The target is the ligand-binding domain of a neurotransmitter-gated ion-channel protein from the nematode Panagrolaimus. Its site combines an exposed strand edge with a largely hydrophobic surface bordered by polar residues.

Target sequence: MFLLIFFITAFLAFSNANEDEQRLYADLLNNYNALERPVENSSEALVVKVRLFMQQIVDVDEKNQMVQINAWIRYIWFDYKLKWDPSDYGGITDVRFPGSLDQIWKPDVLLYNSADENFDTTFKSNQLVYHTGEVNWIPPGILKFTCPMVVSNLI

The starting minibinder has 67 residues, forming two helices and then two strands: DKYEKFIRVVDSYYEESLEYIEENGSKDKKEINLIKVMAVILKALREFGDADFSLKIKKNSFKVIEN

A model of the two together, with the target as the first chain:
């Protein structure tokens, strides 16, 4: 009697822990539209904080006014649709979404020229979502800037 | 030296971008906003080795805010 009750209780506790994360993902994505800016009022602007840290100057072409750098970019924004109470989900305070799956909204502003776009796969990094609705996205690696507008002004 | 070349390109880009924006600021807001973001980034990288700014994103537009 007591031994059986102990095993049943332990099994149920273990099963609930595995279900909390699965349920959280399902609840967050239920009726979520990744194409929609996460603002409560459509007239509001969404503020995205951007930190760019230069690691290395890869190449500079003065004649063509082209610059290539290696840099890290950190995007931070708030998504009010991605909030939850950790006590409802087994104490889970943060989850990750693969950036390549486009499951959640992300900024659609490209900060690089696409001359080598097919070579750079760094946009597959995870988007980290905190229970407060804060999203952190740090694509690793290589950012290439080209400045073609400067070349056109030389004419 | 790559760093010296970088400085010269960024300075030239920044000056020409301001002139272009003054002459064409009402024509193509998407292109103008991208040029403004690039100018902010390159100027900050030139001076500090990093850039810290915000984007205000609306439905069909955005703008850069330094700091």

All structures and outcomes here are computed predictions, with nothing measured in a laboratory. Each mutant is built from and compared with the template, the best design so far. Replacements always refer to binder residues.

Problem: What does Asp50Met/Ser54Glu do, in the first strand and the loop before it?

Solution: It is predicted to be harmless, but is not kept. Met50 trades a salt bridge to target Arg51 for packing against it and still touches target Phe53, while Glu54 settles against target Val47 and Lys49. The salt bridge seems dispensable in this pairing.

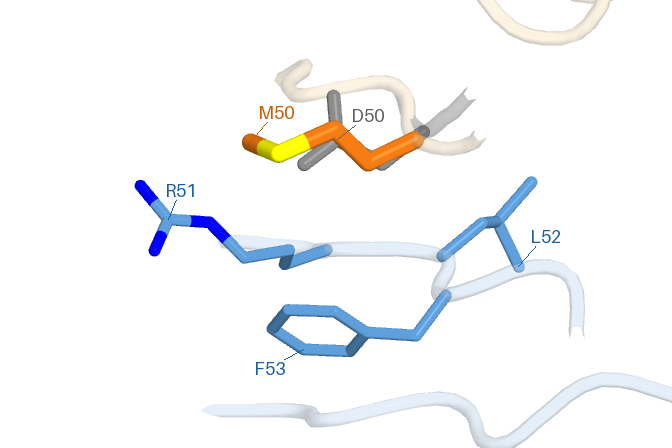
Asp50Met beside target Arg51 and Phe53, with the old side chain gray, the new one orange and target residues blue. In every panel, a dashed line is a polar contact in that particular model; the text counts only contacts that most of the models share.

Problem: How does Ile57Tyr/Lys58Glu fare, further along that strand?

Solution: Expected affinity is about the same, so the template stays. Tyr57 adds hydrogen bonds to target Asp108 but loses a backbone bond to target Arg37, and Glu58 eases away from target Ala45. The gains and losses may cancel.

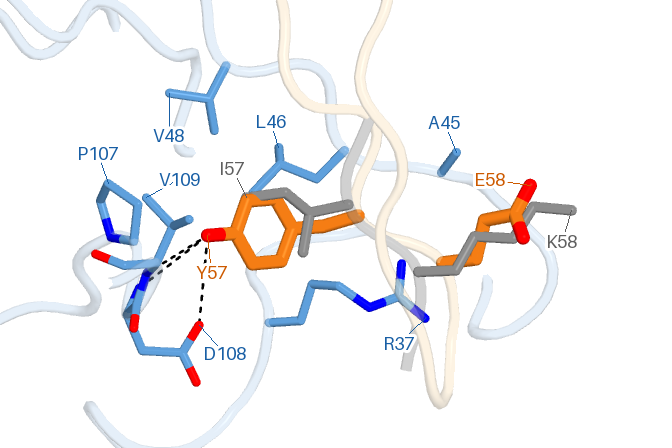
Ile57Tyr/Lys58Glu near target Arg37, Ala45 and Asp108.

Problem: What follows from Glu16Asp/Ala51Gln, in the first helix and first strand?

Solution: A large predicted loss follows, with no reliable placement of the binder. Glu16 only grazed target Val150, while Ala51 paired its backbone with target Leu52. Aspartate may weaken the helix, or glutamine may crowd the pairing.

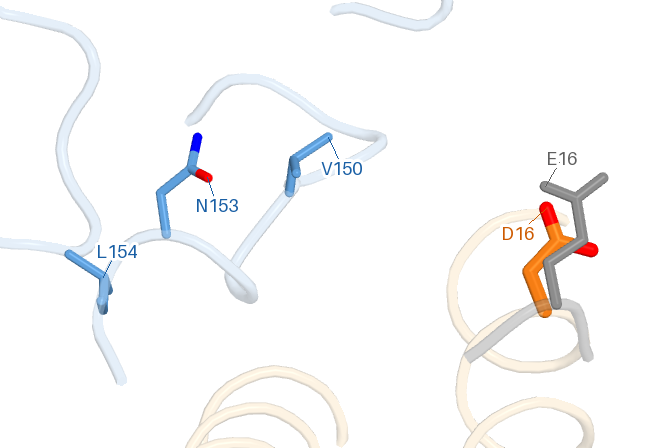
Glu16Asp with target Val150, Asn153 and Leu154.

Problem: What about Ser12Arg/Val37Leu, one replacement in each helix?

Solution: This pair is expected to enhance affinity, and both replacements enter the template. Arg12 lies against target Gln65, where serine made a hydrogen bond. Leu37 only brushes target Val109 and Leu110, while binder Ile35 gains contact with target Pro148. Longer side chains may improve the fit, though neither can be credited alone.

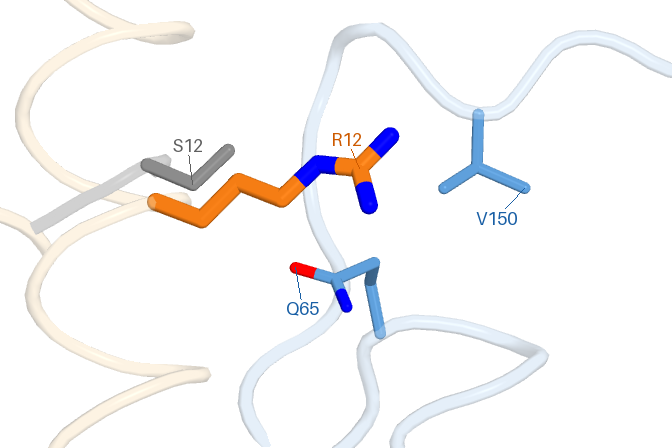
Ser12Arg near target Gln65 and Val150.

Problem: How does the template respond to Glu16Val/Asp50Phe?

Solution: Predicted affinity falls sharply, and the binding arrangement becomes uncertain. In the template, Glu16 rests on target Met149 and Asp50 forms its salt bridge with target Arg51. Since methionine was tolerated at position 50, suspicion leans toward valine, a poor helix former.

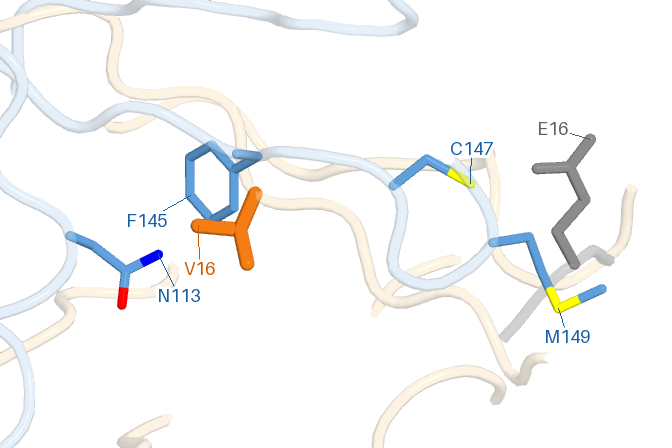
Glu16Val, overlaid on the template's pose, near target Cys147 and Met149.

Problem: What does Gly49Leu/Lys56Val do, in the loop and first strand?

Solution: It is expected to reduce affinity. Leu49 keeps the backbone bond to target Met54, but Val56 loosens contact with target Ala45, and binder Tyr20 leaves target Met149. The loop may need glycine's flexibility.

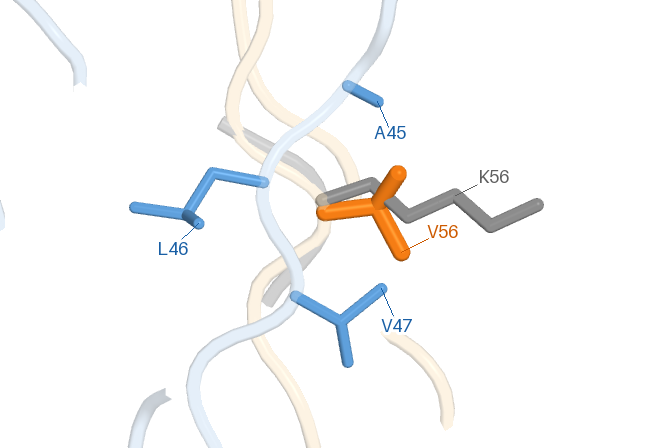
Lys56Val beside target Ala45, Leu46 and Val47.

Problem: What comes of two loop replacements, Asp50Asn/Lys59Val?

Solution: They are predicted to be very harmful. Asn50 stays on target Phe53 but loses the salt bridge to Arg51, and position 59 remains peripheral. Binder Tyr13 and Ile35 both leave target Pro148. Losing the bridge was tolerated earlier, so it hardly explains this result alone.

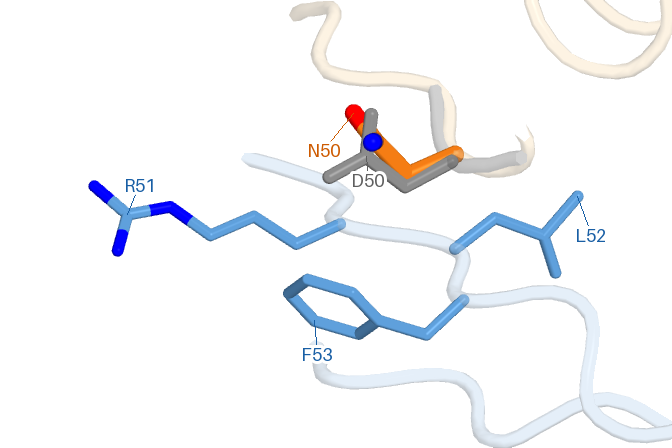
Asp50Asn beside target Arg51, Leu52 and Phe53.

Problem: How does Lys56Glu/Lys59Tyr fare, around the first strand's end?

Solution: Little change is predicted, and the template stands. Glu56 slackens contact with target Ala45, and Tyr59, like lysine, merely skims target Arg37. This tolerance at position 56 suggests that Gly49Leu drove the loss in Gly49Leu/Lys56Val.

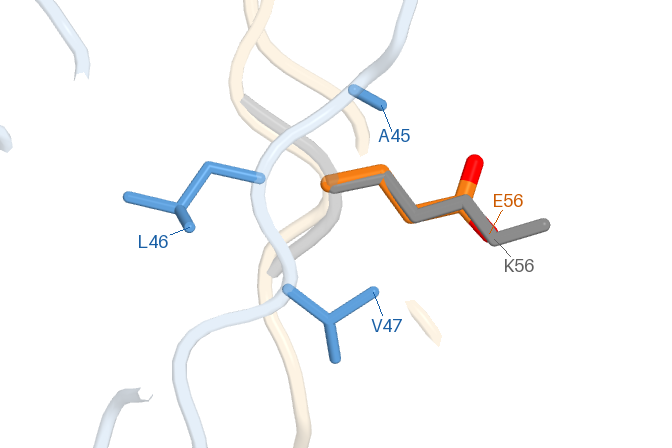
Lys56Glu near target Ala45, Leu46 and Val47.

Problem: What happens with Ile41Trp/Gly49Trp, in the second helix and following loop?

Solution: The predicted loss is large. Trp41 keeps target Leu52 but exchanges Phe145 for Ile73, and Trp49 adds packing on target Met54 and Ile57. Meanwhile, binder Tyr20 and Ile35 lose target Met149 and Pro148, respectively. The bulky rings may make local contacts at the cost of shifting the helices.

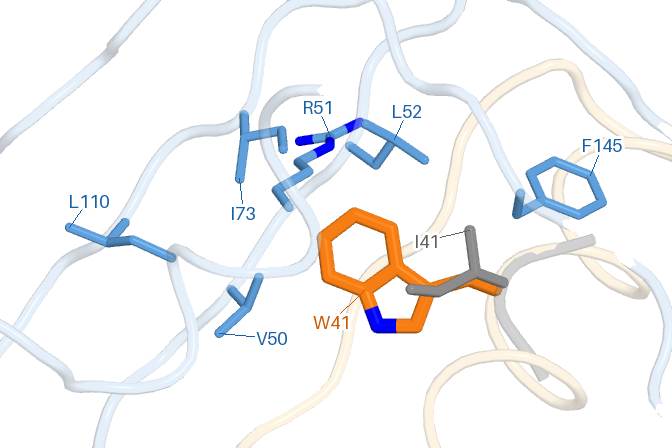
Ile41Trp among target Leu52, Ile73 and Phe145.

Problem: What does Tyr13His/Ser54Gly do, in the first helix and first strand?

Solution: It is expected to reduce affinity greatly, leaving no dependable model of the complex. Tyr13 covered target Cys147 and Pro148, whereas Ser54 made little contact. Histidine may be too polar for that patch, or glycine may destabilize the strand.

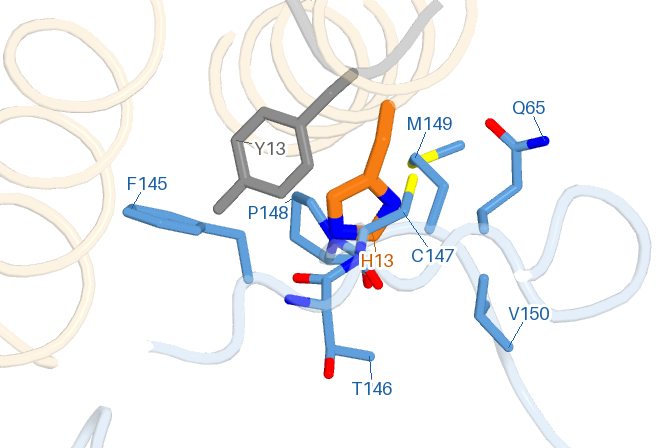
Tyr13His, overlaid on the template's pose, near target Cys147 and Pro148.

Problem: What about Leu45Glu/Leu55Ile, in the second helix and first strand?

Solution: Modelled affinity drops steeply. Glu45 still touches target Met54, but binder Gly49 loses its backbone bond to that residue. Ile55 keeps its strand pairing and contact with target Val50, yet no longer reaches Val109. Both a charge on a hydrophobic surface and altered branching could contribute.

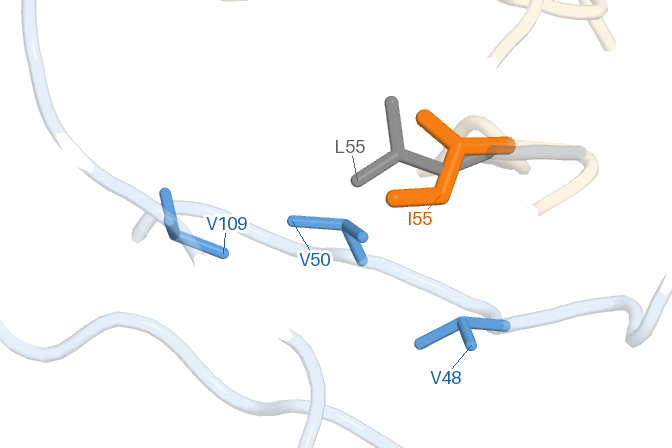
Leu55Ile with target Val48, Val50 and Val109.

Problem: How does Lys5Glu/Lys58Leu fare, in the first helix and first strand?

Solution: A heavy loss is predicted, and the binder's position becomes unclear. Lys5 lay against target Val60 and Glu62, and Lys58 against target Ala45. Position 58 accepted glutamate earlier, so repulsion between binder Glu5 and target Glu62 is a plausible cause.

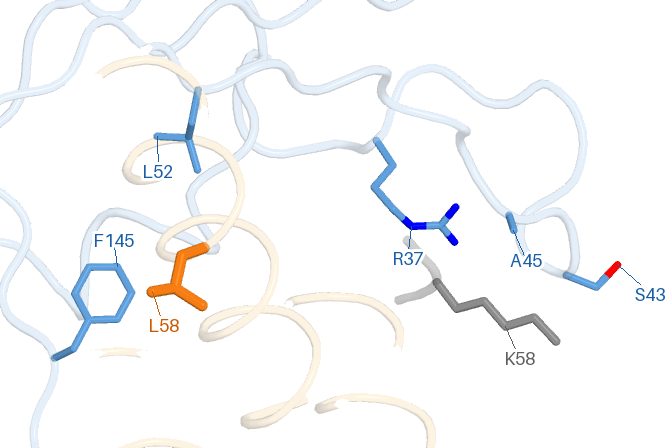
Lys58Leu, overlaid on the template's pose, with target Arg37, Ser43 and Ala45.

Problem: What follows from Glu16Asn/Phe62Leu, in the first helix and second strand?

Solution: The pair is predicted to be strongly harmful. Asn16 gives up the packing on target Met149, and Leu62 loses the ring's hold on target Val109. Both new side chains may simply be too short.

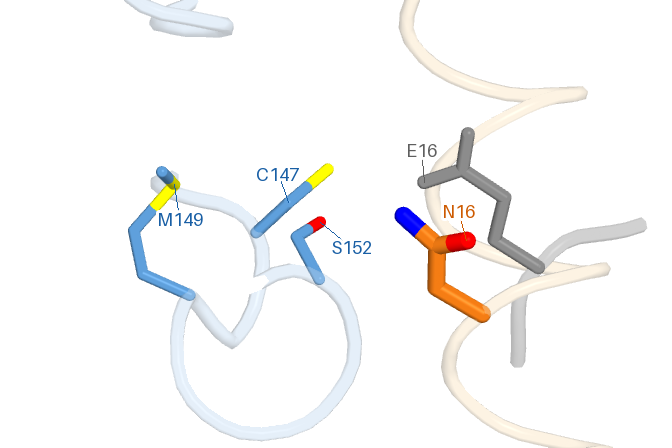
Glu16Asn near target Cys147, Met149 and Ser152.

Problem: What does Ile35Tyr/Leu45Lys do within the second helix?

Solution: It brings a large predicted loss. Tyr35 leaves target Pro148, and although Lys45 stays on target Met54, binder Gly49 again loses its backbone bond. New contacts from the first helix do not compensate. Both charges at position 45 now accompany losses, suggesting a preference for a hydrophobic residue.

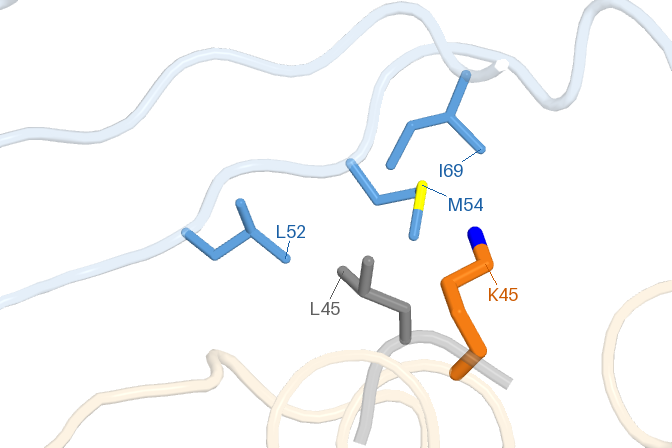
Leu45Lys among target Leu52, Met54 and Ile69.

Problem: What about Leu55Phe/Phe62Tyr, one replacement in each strand?

Solution: Expected affinity is much lower. Both positions still touch target Val109, and Phe55 retains target Val50 and the backbone bond to Val48. The contacts do not explain this result.

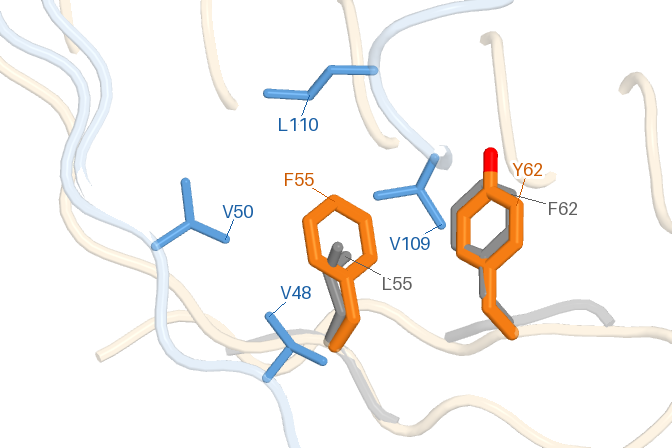
Leu55Phe/Phe62Tyr beside target Val48, Val50 and Val109.

Problem: How does Lys2Met/Asp50Glu fare, in the first helix and the loop before the strands?

Solution: It is predicted to be harmless, and is not carried forward. Met2 replaces a hydrogen bond to the backbone of target Val58 with packing on Ile57. Glu50 preserves aspartate's charge and its contacts with target Arg51 and Phe53.

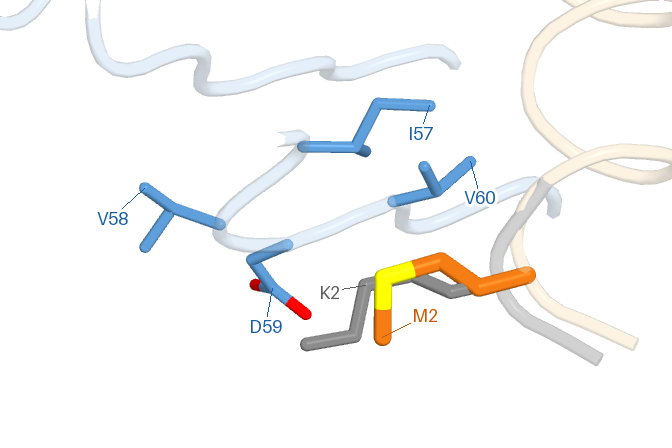
Lys2Met near target Ile57 and Val58.

Problem: What does Lys5Arg/Tyr13Met do within the first helix?

Solution: It is predicted to be helpful, and both replacements join the template. Arg5 stops packing on target Glu62 but stays on Val60, adding a hydrogen bond to its backbone. Met13 moves from target Cys147 and Pro148 to Gln65, Met66, Val67, Phe145 and Thr146, while binder Phe6 gains target Val60 and Ile69. Flexible methionine may fit where a ring cannot, though the two effects are not separated. The gain comes despite losing binder Gly49's backbone bond, so that bond appears dispensable.

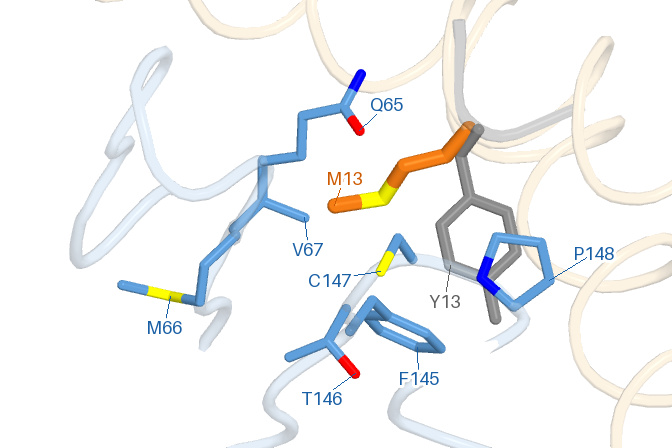
Tyr13Met among target Gln65, Met66, Val67 and Phe145.

Problem: What comes of Leu37Arg/Phe48Leu, in the second helix and following loop?

Solution: The predicted loss is severe, with no trustworthy bound arrangement. Leu37 sat lightly by target Val109 and Leu110, and Phe48 leaned on target Met54. A charge near nonpolar residues, or removal of the ring, could be responsible.

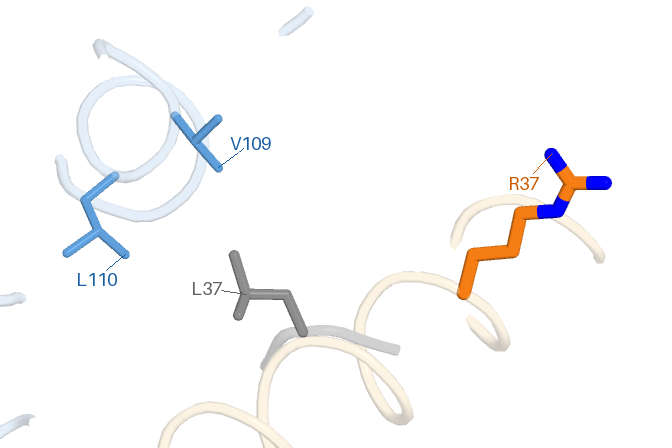
Leu37Arg, overlaid on the template's pose, near target Val109 and Leu110.

The best design overall carries Lys5Arg/Ser12Arg/Tyr13Met/Val37Leu, with a large predicted gain over the start and a confidently modelled interface.

Final sequence: DKYERFIRVVDRMYEESLEYIEENGSKDKKEINLIKLMAVILKALREFGDADFSLKIKKNSFKVIEN

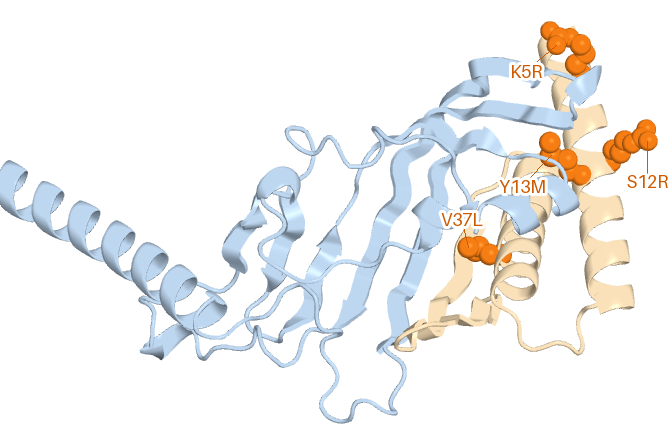
The final complex, with the target pale blue, the binder pale orange and side chains that differ from the start as orange spheres.

The predictions favor a binder that pairs a strand with the target's edge and covers the neighboring hydrophobic surface with helices. Binder Ala51, Phe53, Leu55 and Ile57 make backbone bonds to target Leu52, Val50, Val48 and Leu46, respectively, while binder Leu55 and Phe62 suit target Val109. Nonpolar binder residues Phe6, Met13, Met38, Ile41 and Leu45 cover the patch around target Met54, Val67, Ile69 and Phe145. At the rim, the favored combination has arginine at binder positions 5 and 12, glutamate at 16 and leucine at 37.

Binder positions 2, 50, 54 and 56 to 59 tolerate some replacements, though not necessarily all. Because replacements came in pairs, the cautions are inferences: the predictions favor avoiding charge at binder positions 37 and 45, an acid at 5, shorter side chains at 16, added bulk at 41 and 49, and even modest reshaping at 55 and 62.